Researcher: What is the target, and where is the site?

Modeller: It is a DNA/pantothenate metabolism flavoprotein C-terminal domain-containing protein from the Terrabacteria group. The site spans a helix and neighbouring strands and loops. All structures and binding effects here are computed, not measured.

Researcher: The target sequence is: MPLRGKRVLVTSGPTRTPLDAVRYITNKATGRLGSLIAEEVIRRGAHVTFVYGRGSQTPVLRGPRVNHLQLVPIETVEDLIAVFKQELPHRYDALLHPMAVLDFQPEVVRPFKTGSNVEEWVVRLVPTPKAIRLVKELAPDTFLVGFKLEIGKSLDELRQIAYDFLQRARCDLVIANDLHEIEGGQHTGYFIIPNGTVAQVVVGKEAIARALAEYLEKHLD

The starting nanobody, numbered sequentially rather than by an antibody scheme, is: EVQLVESGGGLVQPGGSLRLSCAASGRTLNTYAMGWYRQAPGKGRELVAGIYASTGNAGYADSVKGRFTISRDNAKNTLYLQMNSLRPEDTAVYYCAFLAGDINYEEVLRRVYWGQGTLVTVSS

Each mutant is compared with the parent, the best design so far. What would you expect from Y to N at binder position 105 with R to K at 110?

Modeller: Probably much weaker binding. In the parent's CDR3 loop, Y105 lies against target Q70 and V72 and hydrogen-bonds to E87, while binder R110 forms salt bridges with target E75 and D79. The mutant cannot be placed reliably, so its contacts are unknown.

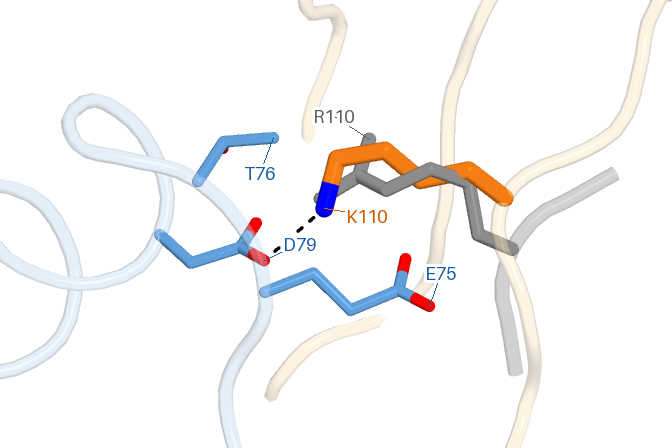
R to K at 110 near target E75 and D79, with the old side chain gray, the new orange and target residues blue. Throughout, dashed lines are the polar contacts of just the one model drawn; the description keeps to bonds found in a majority of the models.

Researcher: Is the mutant with Y to I at 32 and Y to E at 52 predicted to bind better?

Modeller: No, predicted far worse, with no dependable pose. Y32 in CDR1 hydrogen-bonds to target T17, and Y52 in CDR2 to the backbone of target P106. Both rings also pack against the target, which neither replacement is likely to mimic.

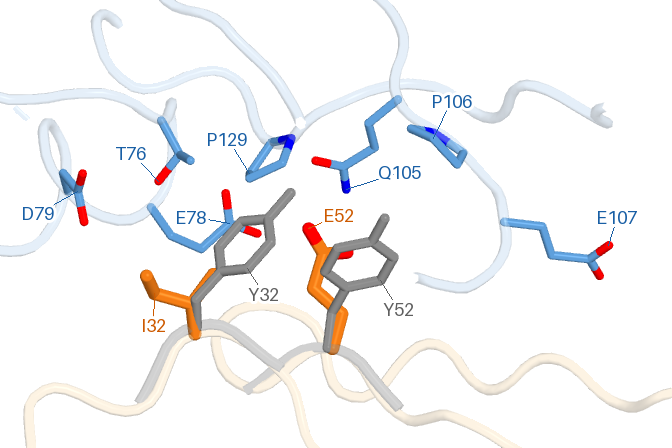
Y to I at 32 and Y to E at 52, overlaid on the parent's pose near target E78 and P106.

Researcher: How does N to D at 30 with Y to V at 52 look?

Modeller: Poor; predicted binding deteriorates sharply and the pose is uncertain. N30 in CDR1 only grazes the target, so I suspect the loss of Y52's ring and hydroxyl, though neither mutation is isolated.

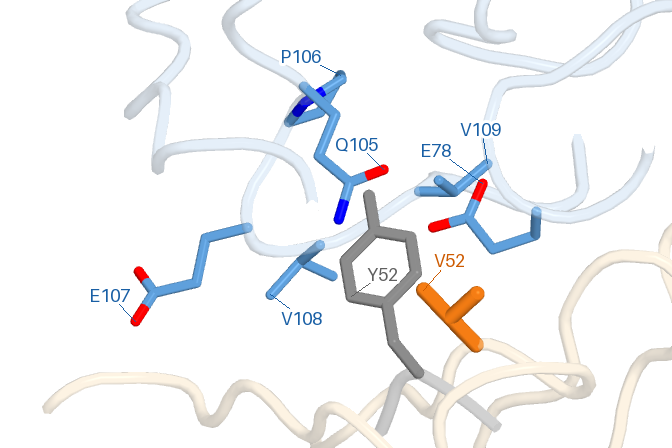
Y to V at 52 near target Q105, P106 and V109.

Researcher: What should A to L at 33 with S to N at 54 do?

Modeller: Probably weaken binding greatly. A33 in CDR1 sits against target V109, and S54 in CDR2 hydrogen-bonds to target E78. Leucine may crowd the first contact, but there is no trustworthy pose to check.

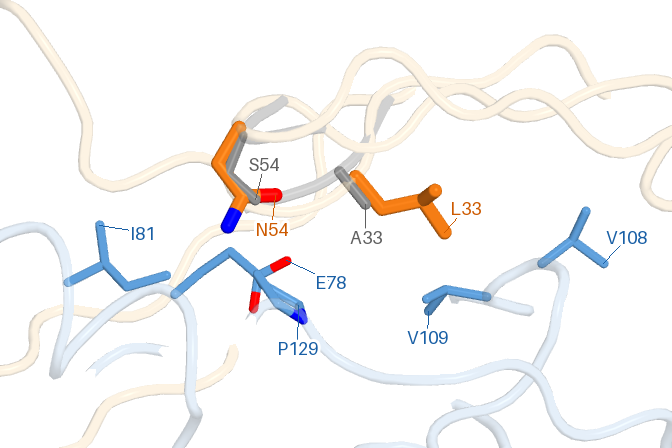
A to L at 33 and S to N at 54, overlaid on the parent's pose near target V109 and E78.

Researcher: Is binding better with N to S at 30, Y to H at 52 and A to L at 58?

Modeller: No, predicted far worse, without a clear placement. Binder N30 and A58 hardly reach the target. Histidine is aromatic but may be too short to replace tyrosine along target Q105 to V109.

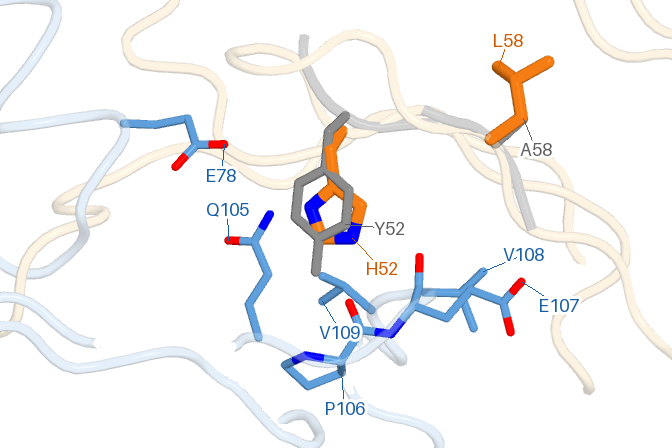
Y to H at 52 and A to L at 58, overlaid on the parent's pose near target P106 and E107.

Researcher: How do G to N at 50, T to V at 55 and E to G at 107 look?

Modeller: Unremarkable, with predicted binding about unchanged, so the parent stays. In CDR2, N50 adds a hydrogen bond to the target V109 backbone, and V55 keeps the contact with target P129. Binder position 107 remains peripheral. Binder Y32 loses target T17, P18 and T76, perhaps cancelling the gain.

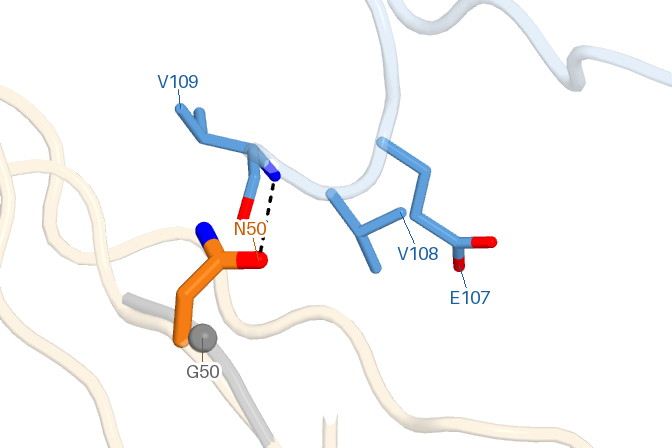
G to N at 50 near target V108 and V109.

Researcher: What would you expect from E to G at 106 with E to S at 107?

Modeller: Probably stronger binding, and this becomes the parent. Before and after, these CDR3 positions only brush the target around R54, L71 and P73, so contacts do not explain it. Shedding negative charge near an acidic site might help.

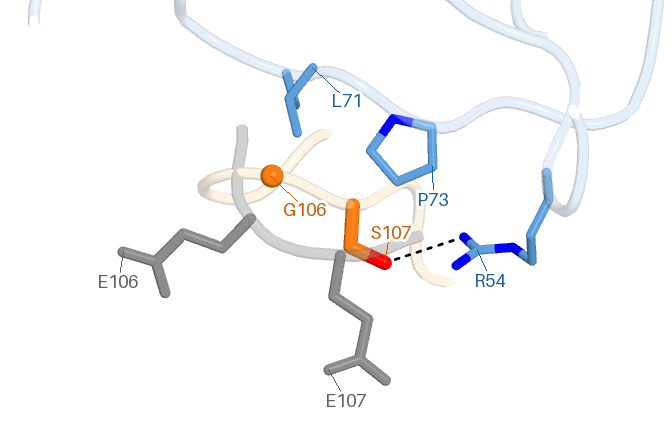
E to G at 106 and E to S at 107 near target R54, L71 and P73.

Researcher: Do S to N at 54, G to H at 59 and I to Q at 103 make a better binder?

Modeller: No, predicted far worse, and the pose is unresolved. In this parent, S54 and G59 skim the target while I103 rests on target V83. Histidine may not fit where CDR2 has glycine, but the cause is unclear.

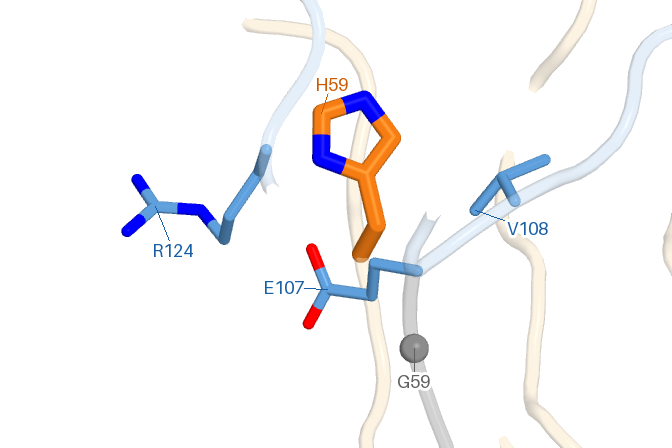
G to H at 59 near target E107, V108 and R124.

Researcher: How does S to L at 54 with I to G at 103 look?

Modeller: Promising: predicted binding improves, and both are carried forward. Leucine packs against target E78, I81 and P129, a partly nonpolar patch that serine scarcely reaches. G103 gives up target V83, but binder Y105 now contacts that residue and target Q86. Framework W114 also gains target F112.

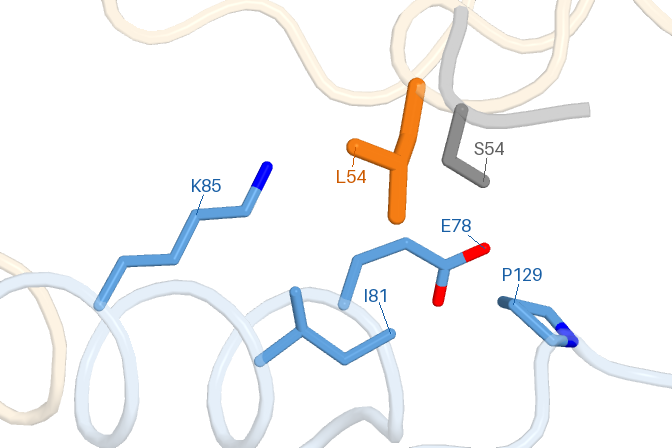
S to L at 54 near target E78, I81 and P129.

Researcher: What should A to G at 33 with V to I at 112 do?

Modeller: Probably weaken binding greatly; no reliable pose emerges. Binder A33 meets target V109, and V112 in CDR3 meets target P111. One side chain loses a carbon and the other gains one, suggesting at least one fit is tight.

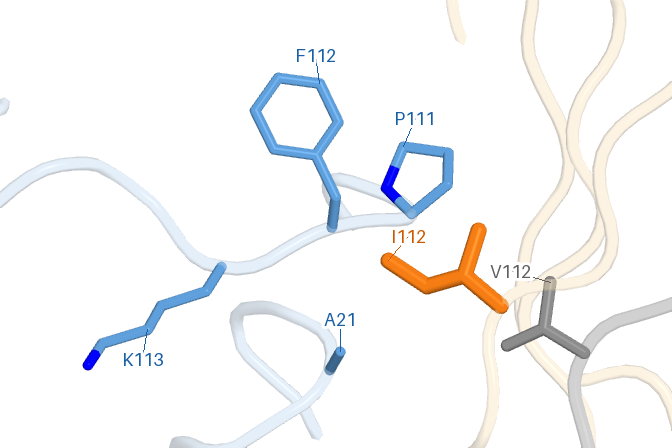
V to I at 112 near target P111 and F112.

Researcher: Is the mutant with L to V at 99, G to R at 101 and L to E at 109 better?

Modeller: Yes, predicted better, and all three CDR3 mutations are kept. V99 packs against target P111, whereas leucine only grazes the target. From positions without steady contacts, R101 forms a salt bridge with target D79 and E109 brushes target R54. Their separate contributions are unknown.

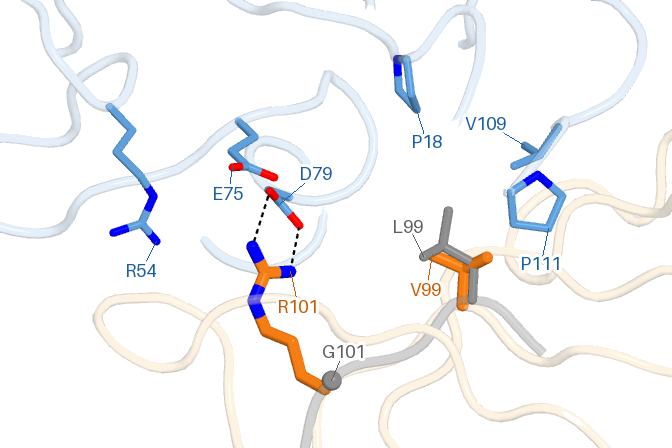
L to V at 99 and G to R at 101 near target P111 and D79.

Researcher: How does L to S at 54 with G to I at 103 look?

Modeller: Poor; predicted binding deteriorates with this reversal. Serine loses leucine's packing against target E78 and I81, and isoleucine finds no steady contact in return. The parent's hydrogen bond from the G106 backbone to target R54 also disappears.

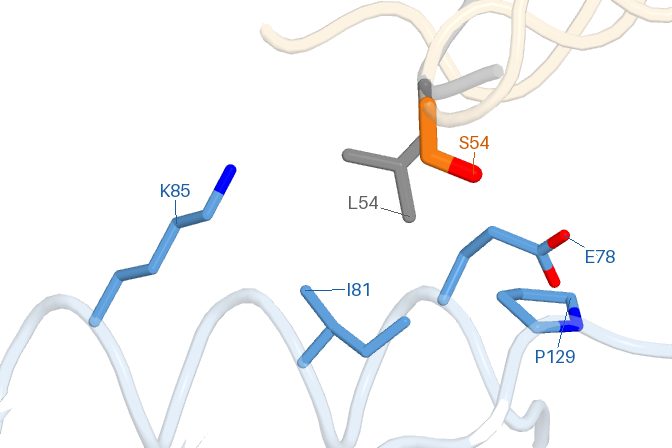
L to S at 54 near target E78 and I81.

Researcher: What would you expect from Y to I at 32, A to Y at 33 and Y to R at 105?

Modeller: Probably much weaker binding. I32 keeps target E78 but loses P18, T76 and V109. R105 forms a salt bridge with target E87 but loses V72, A82 and V83. Y33 fits and hydrogen-bonds to the target V109 backbone, so bulk there need not prevent docking. The new polar contacts apparently cannot repay the lost packing.

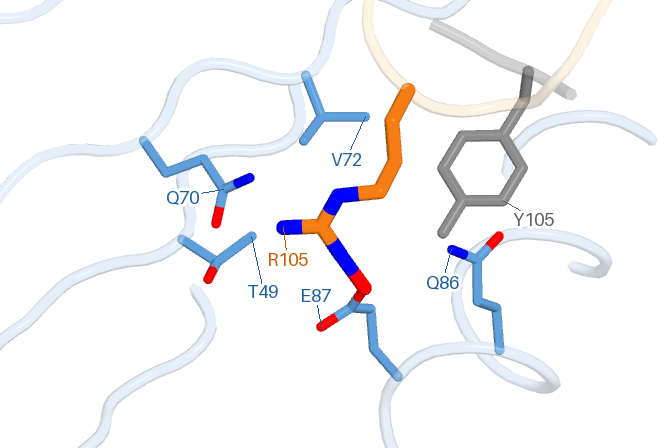
Y to R at 105 near target Q70, Q86 and E87, with the parent overlaid on the mutant's pose.

Researcher: Is binding better with G to L at 50 and Y to Q at 105?

Modeller: No, predicted far worse, with no credible placement. Glutamine can hydrogen-bond but lacks the ring that Y105 lays against the target helix. Leucine near target V108 may contribute, although asparagine finds room at binder position 50.

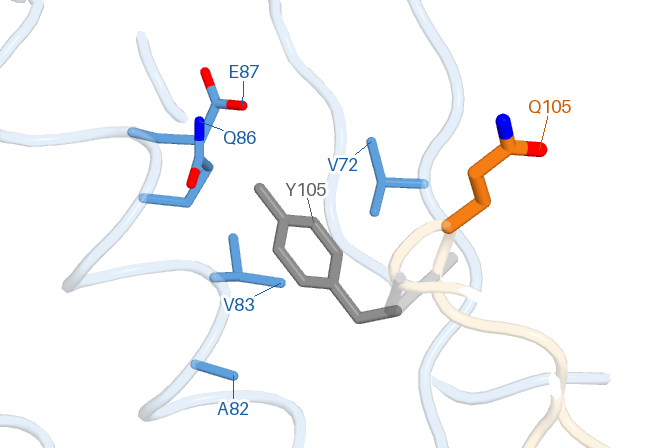
Y to Q at 105, overlaid on the parent's pose near target V83, Q86 and E87.

Researcher: How does Y to I at 32 with R to S at 101 look?

Modeller: Poor; modelled binding falls. I32 again retains only target E78, and the short, neutral S101 cannot keep the salt bridge with target D79.

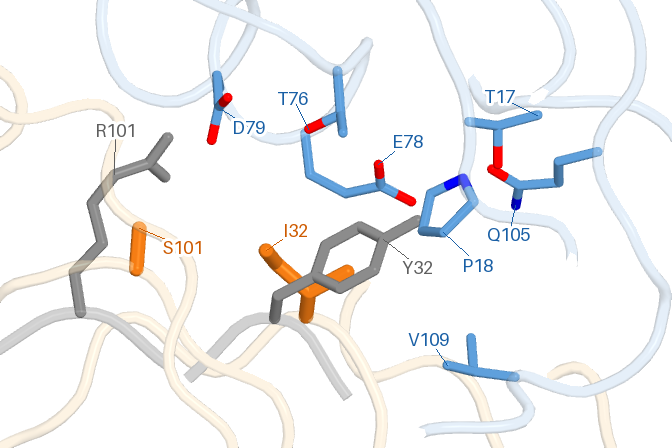
Y to I at 32 and R to S at 101 near target P18, E78 and D79.

Researcher: What should Y to I at 32 with G to D at 106 do?

Modeller: Probably weaken binding greatly. I32 loses the same packing, and D106 lacks glycine's backbone hydrogen bond to target R54. The previous mutant also loses that bond yet suffers less, so aspartate's charge or reduced flexibility may add a cost.

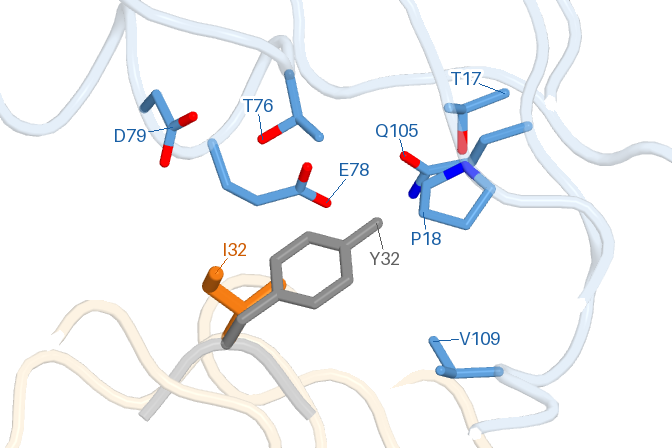
Y to I at 32 near target P18, T76 and E78.

Researcher: Which design ranks highest overall?

Modeller: The current parent, carrying L54, V99, R101, G103, G106, S107 and E109. It is predicted to bind far better than the start, with moderate confidence in its interface. Its sequence is: EVQLVESGGGLVQPGGSLRLSCAASGRTLNTYAMGWYRQAPGKGRELVAGIYALTGNAGYADSVKGRFTISRDNAKNTLYLQMNSLRPEDTAVYYCAFVARDGNYGSVERRVYWGQGTLVTVSS

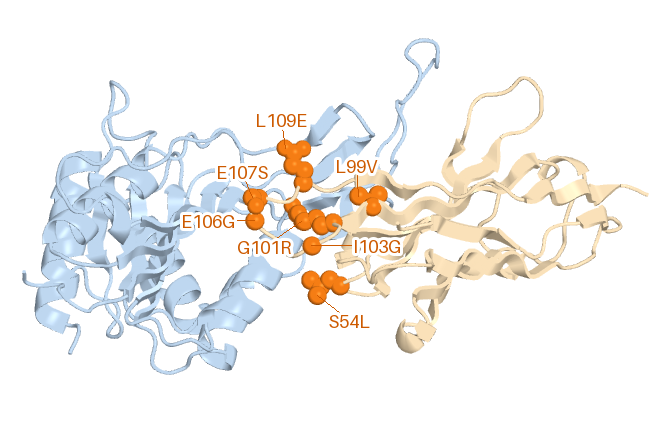
The final complex, with the target pale blue, the binder pale orange and side chains that differ from the start as orange spheres.

Researcher: What does this target want from a binder?

Modeller: The predictions favor tyrosines at binder positions 32, 52 and 105 for broad packing, with hydrogen bonds from the latter two. Binder A33, V99 and V112, with framework Y37, L47 and W114, cover the largely nonpolar target loop from V108 to F112.

They also favor leucine at 54 against target I81, arginines at 101 and 110 facing target D79 and E75, and small residues at binder positions 103, 106 and 107. They disfavor trading the tyrosines for smaller or charged side chains, or placing an acid at 106. Because every mutant combines mutations, each single-position preference remains an inference.